# Designing an antibody Fv against a molybdopterin synthase sulfur carrier subunit

Target, the molybdopterin synthase sulfur carrier subunit of a Hyphomicrobiales bacterium: MHITLQTFGAFRQFGQNIRLELSDDAKVADLRSPLIAALAEFGANFDIAGLVGSSRFATETEILEEDAILHNGNLITILPPVSGG

Starting Fv, with heavy (HC) and light (LC) chains each numbered sequentially: VH: EVQLVESGPALVKPTQTLTLTCSFSGFSSSQLILKISWIRQPPGKALEWLALIESALDLIYITYSSSLKTRLTISKDTSKSQVVLTMTNMDPVDTATYYCARQKVPPDENGIYYDLWGRGTLVTVSS VL: QPVLTQPPSASGTPGQRVTISCSGSSSNIGRYGVSWYQQVPGTAPKLLIYGNSNRASGVPDRFSGSKSATSASLAISGLQSEDEADYYCAAIDSSNPSGLVFGGGTKLTVL

Co-folded model of the target and the binder:
Amino acid sequence: MHITLQTFGAFRQFGQNIRLELSDDAKVADLRSPLIAALAEFGANFDIAGLVGSSRFATETEILEEDAILHNGNLITILPPVSGG
Amino acid sequence: EVQLVESGPALVKPTQTLTLTCSFSGFSSSQLILKISWIRQPPGKALEWLALIESALDLIYITYSSSLKTRLTISKDTSKSQVVLTMTNMDPVDTATYYCARQKVPPDENGIYYDLWGRGTLVTVSS
Amino acid sequence: QPVLTQPPSASGTPGQRVTISCSGSSSNIGRYGVSWYQQVPGTAPKLLIYGNSNRASGVPDRFSGSKSATSASLAISGLQSEDEADYYCAAIDSSNPSGLVFGGGTKLTVL
């Protein structure tokens, strides 16, 4: 399935959105490994795994639980941990 | 009906500080993520982006135009459903219509767009 | 000079097809989706096209957008008198990734 992650805050340096390919039975928790891999080229400048690991995922109306089921074409925002501005 | 409305003074003297408010209404109580940009347009000229505020729950992230960042401050007043822009040391070249706009991301392209605009407020800077 | 270059004016007669070009670079249009805005004099801009070719809600299908390499084009078929307005293209430039850079605008006159 195709998932589009919209960036927010600290993630914007990696682009406005990040497109990921996942299995058809993927859950929210399954976003983290492909995302870390997709951002690997920025790892020399940032702790990508740490940032992704402490981040949350949301739709326009709710924070998603780690076991929530994903659907093809979902538009999800990745929210970094609380930071100064 | 989701709306954005800009408010502020119509006239400002050089060196003064401008304060503009973007009031938003008609948003669902379940709305979690809001991205608001300020854009200005001098009379007869092109649009210029000024600042972005991104809001999700208690998360706030702010970005300014690099050429104006020393003069701009943006904040959100959650209790009043408002975003406030402050611009210091106003000059006649800052005369423009000021807009607030909602920012969205296309699902199939890298980028952004503004799907909802306020009506704009004209600010004239003159002595 | 605007980062995105548009012709300052365009014209057509009712029923004709007109195109408005937007020329950018690899740091903007070559990399990011284009949006187009219509501004009737005295009013706020209104979204027409986003993500290169997607029409915004309520926009007639006679408006269409396209992109090739580092240039974008807005086409208006079946030109009508109410199409007389200013038209702006916009995209992110990688130097300022949090906001849009706008073209200089094209004044469309319907003769």

Structures and outcomes were computed rather than measured, each effect resting on how a structure prediction model rated the interface.

## 1. HC S30N and HC E109L

Together, HC S30N (CDR-H1) and HC E109L (CDR-H3) were predicted to be beneficial, and this mutant became the incumbent. Position 30 still lay against target T61, and position 109 kept its backbone hydrogen bond to target N17. HC G111 gained a backbone bond to target Q16, while HC I112 and LC P97 lost contact with that residue. These exchanges did not clearly explain the gain.

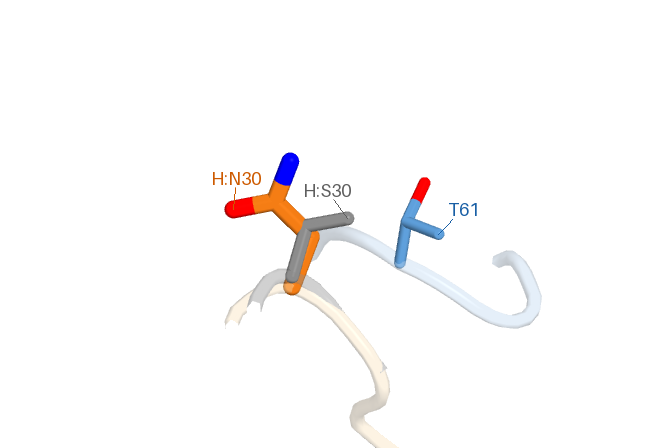
HC S30N beside target T61, with the old side chain gray, the new one orange and the target blue. Dashes in these pictures mark polar contacts in a single prediction; some don't hold up in repeat predictions, and the text doesn't count them.

## 2. HC L57G and HC G111S

Predicted binding was stronger with HC L57G (CDR-H2) and HC G111S (CDR-H3), and both were carried forward. Glycine gave up the leucine's contact with target I63, and serine only grazed target Q16. Elsewhere, HC K35 met target F8 and HC Y61 bonded to the backbone of target P80. Glycine's flexibility may have let CDR-H2 resettle, although neither change was tested alone.

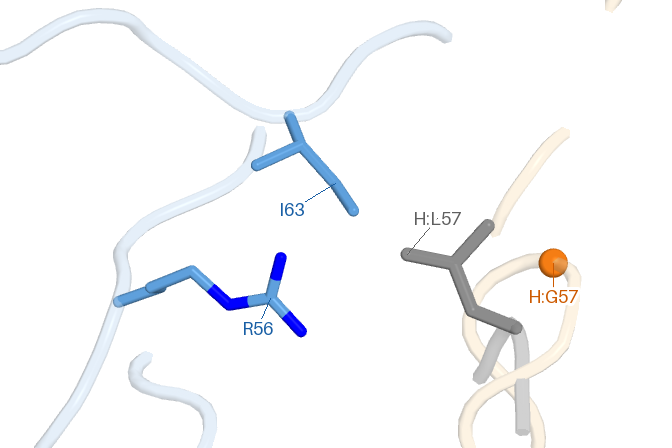
HC L57G with target R56 and I63.

## 3. HC L32I and HC P107R

The pairing of HC L32I and HC P107R was predicted to be neutral and was not kept. In CDR-H1, isoleucine preserved the main-chain bond to target E60 and the packing on T61 and E62, but lost I63. In CDR-H3, arginine replaced proline's glancing contacts with hydrogen bonds to target N17 and G73 and packing on L75, to no net benefit.

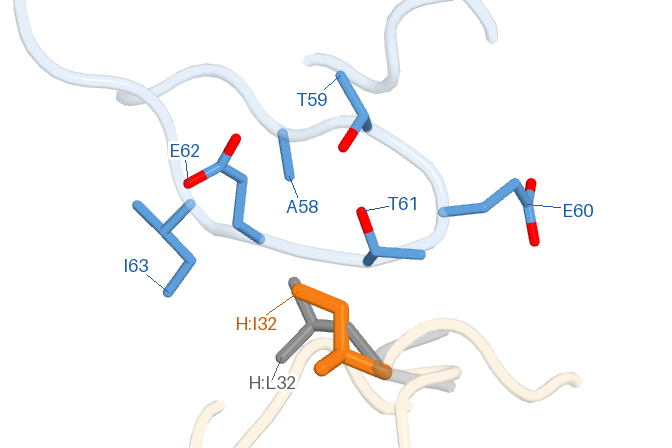
HC L32I along target A58 to I63.

## 4. HC I33K and HC K35Y

The calculation disfavored HC I33K with HC K35Y, both in CDR-H1. K33 formed a salt bridge with target E60 and hydrogen bonds to Q6 and T77, but lost isoleucine's packing on F8. Y35 stayed against target F8 and removed a positive charge near R12. Despite these attractive features, the cost of desolvating a lysine at a hydrophobic site may have dominated, or tyrosine may have fitted poorly.

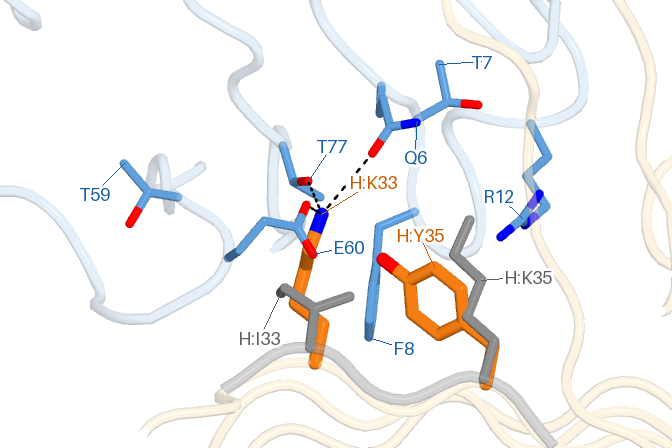
HC I33K and K35Y near target F8, R12, E60 and T77.

## 5. HC E54D and HC S55P

HC E54D with HC S55P, in CDR-H2, was predicted to be severely damaging. E54 had rested on target F8 and formed a salt bridge with R12, whereas S55 had only brushed F8. The mutant could not be placed reliably, so its contacts were unknown. Aspartate's shorter reach or proline's backbone restriction could have been responsible.

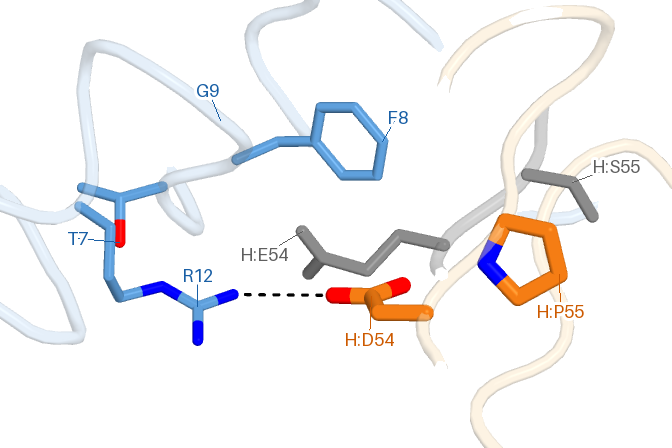
HC E54D and S55P with target T7, F8, G9 and R12.

## 6. HC L32V and HC S111Y

Predicted binding was much weaker with HC L32V and HC S111Y. Valine retained the main-chain bond to target E60 but lost I63, while tyrosine, like serine, scarcely reached target Q16. The neutral mutant 3 had also lost I63, so the contacts left this large drop unexplained.

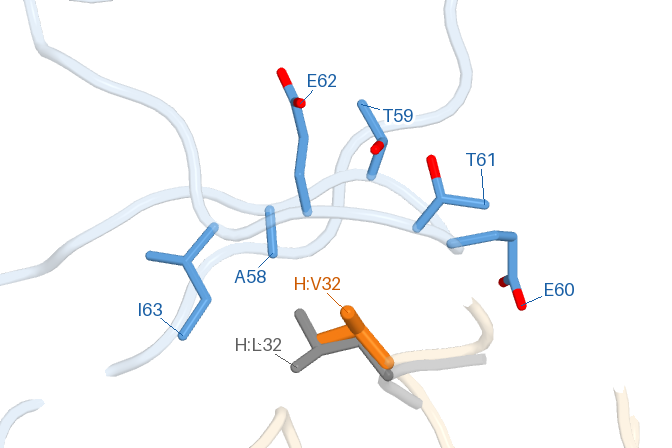
HC L32V along target A58 to I63.

## 7. HC A56P

Alone, HC A56P in CDR-H2 was strongly disfavored by the calculation. Proline kept alanine's contact with target L79 and added F8, while HC I33 lost target E60. Because proline restricts the backbone and lacks an amide hydrogen, an unsuitable loop shape plausibly outweighed the extra packing.

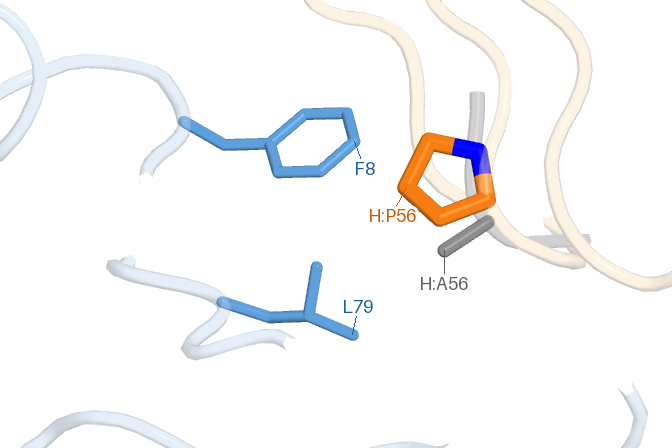
HC A56P beside target F8 and L79.

## 8. LC S95K and LC S98N

The CDR-L3 changes LC S95K and LC S98N were predicted to be tolerated, leaving the incumbent in place. Position 95 had no consistent target contact with either side chain. N98 packed against and hydrogen-bonded to target R12, which serine had only skimmed, but this uncharged partner brought no evident gain.

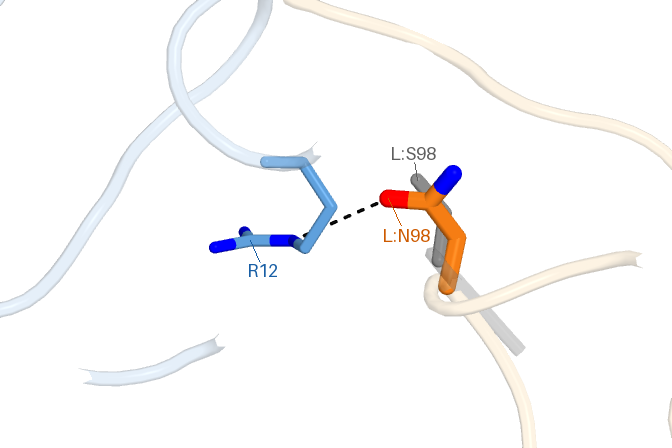
LC S98N beside target R12.

## 9. HC Q103E

HC Q103E in CDR-H3 was predicted to be advantageous and became the new incumbent. Glutamine had made no lasting target contact, whereas the similarly sized glutamate formed a salt bridge with target R12. HC L52 also came against R12, and HC E54 regained a bond to the backbone of target G9. A second carboxylate probably suited this arginine, especially with the positive HC K35 nearby.

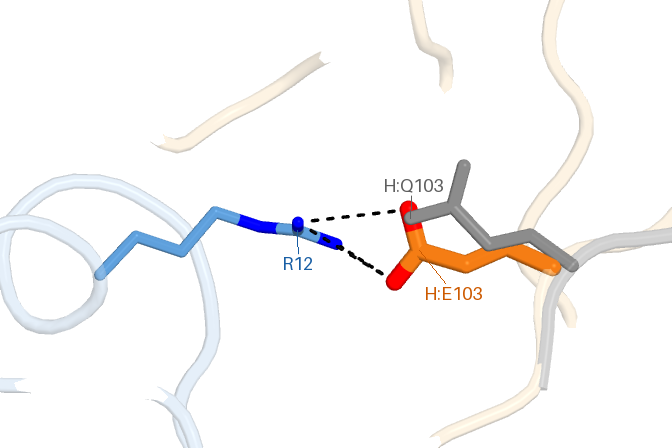
HC Q103E beside target R12.

## 10. HC N30R

HC N30R was about equal to the incumbent by the score and was set aside. Both side chains only skirted target E60 and T61. Arginine formed no salt bridge with E60, suggesting that this CDR-H1 position was too peripheral to exploit the charge.

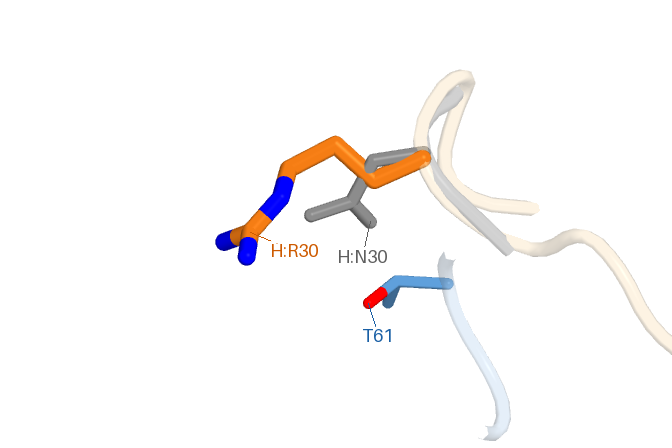
HC N30R beside target T61.

## 11. HC V105R and HC D108L

Predicted binding was essentially unchanged by HC V105R and HC D108L in CDR-H3, and neither was retained. Arginine traded valine's contacts with target Q6 for hydrogen bonds to T7 and Q16, but brought positive charge near R12. Leucine replaced aspartate's bond to target T4 and salt bridge with R19 by simple packing on R19. Gains and losses may have cancelled.

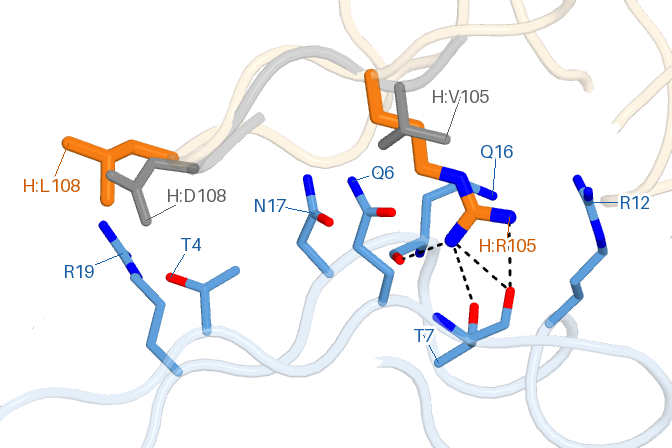
HC V105R and D108L near target T4, Q6, T7, R12, Q16 and R19.

## 12. HC L109S and HC S111H

HC L109S with HC S111H was predicted to be neutral, and the incumbent stood. Position 109 kept its bond to target N17, which ran through the binder's backbone and so apparently needed no particular side chain. H111 remained as marginal to target Q16 as serine had been.

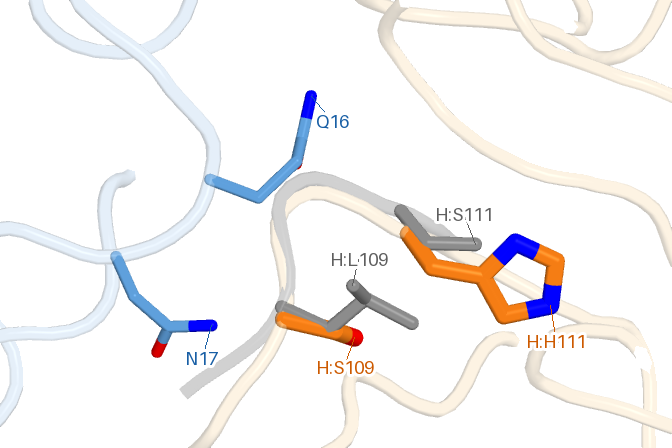
HC L109S and S111H with target Q16 and N17.

## 13. HC S55V

The calculation neither favored nor disfavored HC S55V, which was not adopted. Valine, like serine, made only slight contact with target F8, though HC A56 and HC L59 picked up target F8 and L79, respectively. This tolerance suggested that serine itself was dispensable, without settling whether proline had caused the drop in mutant 5.

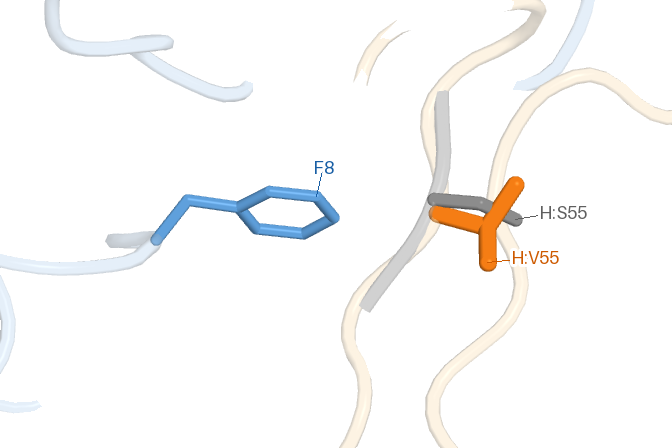
HC S55V beside target F8.

## 14. HC N30S and HC N110D

Combining the reversion HC N30S with HC N110D left predicted binding about level, so the incumbent remained. S30 stayed at the fringe of target E60 and T61. In CDR-H3, aspartate preserved asparagine's hydrogen bond to the backbone of target Q16, consistent with either side chain serving as an acceptor.

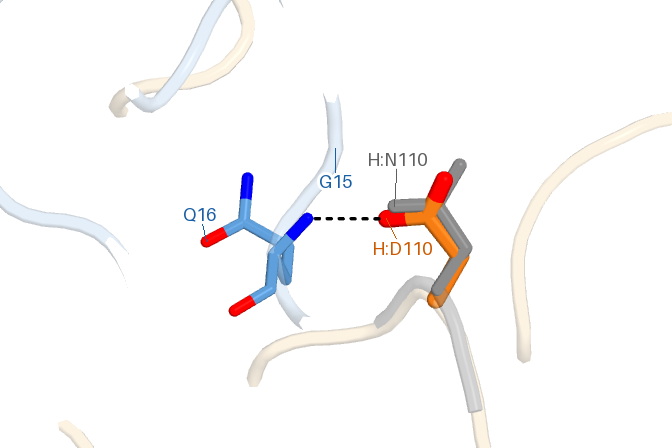
HC N110D with target G15 and Q16.

## 15. HC E54A and HC I60T

HC E54A with HC I60T, both in CDR-H2, was far inferior by the score. Alanine still touched target F8 but lost the bond to G9 and the salt bridge with R12. HC I33 and HC K35 also left target F8. Threonine gave up only a faint contact with target V82, making the missing glutamate the likelier cause.

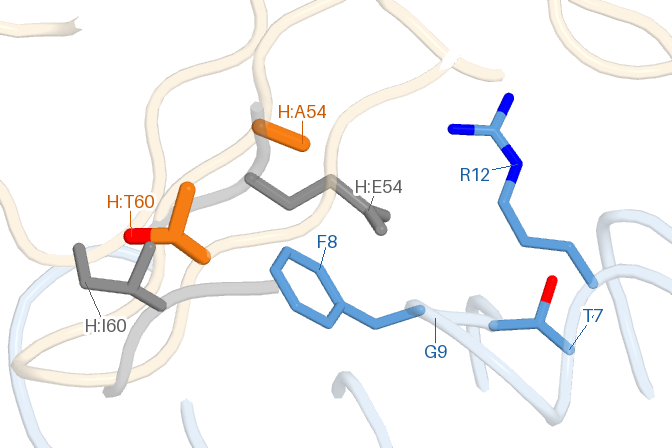
HC E54A and I60T with target T7, F8, G9 and R12.

## 16. HC D58H and HC P107S

HC D58H (CDR-H2) and HC P107S (CDR-H3) were predicted to be tolerated but were not carried forward. Neither residue at position 58 engaged the target consistently, and S107 merely brushed target T4, Q6 and N17. HC D108 lost its salt bridge with target R19, again without an evident net penalty.

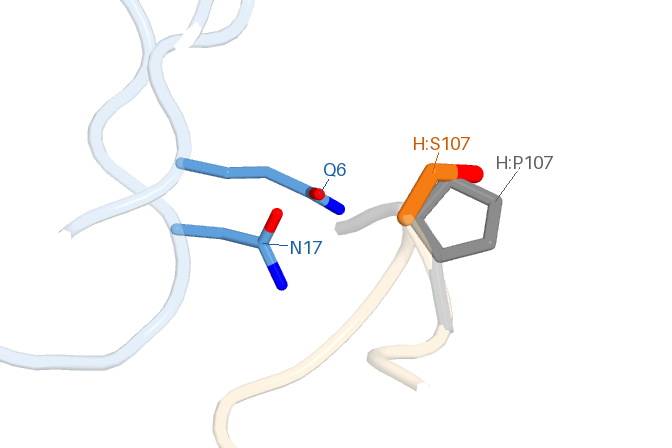
HC P107S near target Q6 and N17.

## 17. HC E54F and LC P97G

Together, HC E54F and LC P97G were predicted to be highly deleterious. Phenylalanine packed against target F8, T77 and L79 but could not replace glutamate's polar bonds to G9 and R12. In CDR-L3, glycine lost proline's backbone bonds to target R12 and Q16 and its packing on R12 and Q13. Both changes withdrew a partner from R12, so either could have contributed.

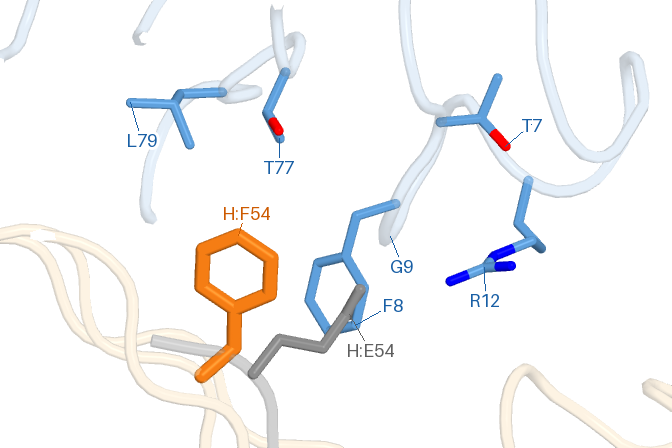
HC E54F among target F8, G9, R12, T77 and L79.

## 18. HC L109H and LC P97Q

HC L109H with LC P97Q was predicted to be neutral and was not kept. H109 maintained the backbone bond to target N17. Unlike glycine, Q97 preserved the backbone bonds to target R12 and Q16, and it also bonded to Q13. Holding these contacts appeared to matter more than having proline.

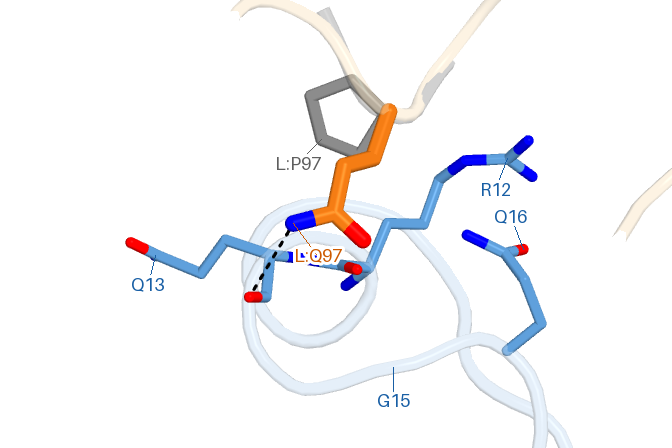
LC P97Q with target R12, Q13, G15 and Q16.

## The best design and what the target favors

Mutant 9 was the best overall, carrying HC S30N, L57G, Q103E, E109L and G111S. It was far superior to the start by the score, and its interface was predicted with confidence.

Final Fv: VH: EVQLVESGPALVKPTQTLTLTCSFSGFSSNQLILKISWIRQPPGKALEWLALIESAGDLIYITYSSSLKTRLTISKDTSKSQVVLTMTNMDPVDTATYYCAREKVPPDLNSIYYDLWGRGTLVTVSS VL: QPVLTQPPSASGTPGQRVTISCSGSSSNIGRYGVSWYQQVPGTAPKLLIYGNSNRASGVPDRFSGSKSATSASLAISGLQSEDEADYYCAAIDSSNPSGLVFGGGTKLTVL

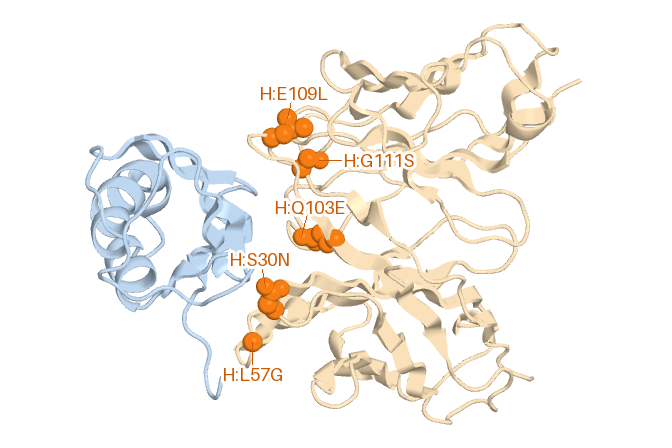
The final complex, with the target pale blue, the binder pale orange and side chains that differ from the start as orange spheres.

The predictions favor glutamates at HC 54 and HC 103, both paired with target R12. HC Q103E was the only gain isolated to one change. Every mutant lacking HC E54 fared far worse, although each carried a second change.

Around that charged center, the favored design covers target F8 and L79 with hydrophobic and aromatic side chains, including HC I33, A56 and Y61. HC L32 lies along target E60 to I63. Backbone bonds from HC 105, 106 and 109 hold target Q6 and N17, and those from LC 97, as proline or glutamine, hold R12 and Q16. Asparagine or aspartate at HC 110 also binds the Q16 backbone in the models. HC 30, 107 and 109 accept varied side chains.

The predictions argue against proline at HC 56 and against replacing HC E54. They also disfavor HC I33K with K35Y and HC L32V with S111Y, and give reason for caution over HC S55P and LC P97G, neither of which was tested alone. Extra contacts at the rim generally brought no predicted gain.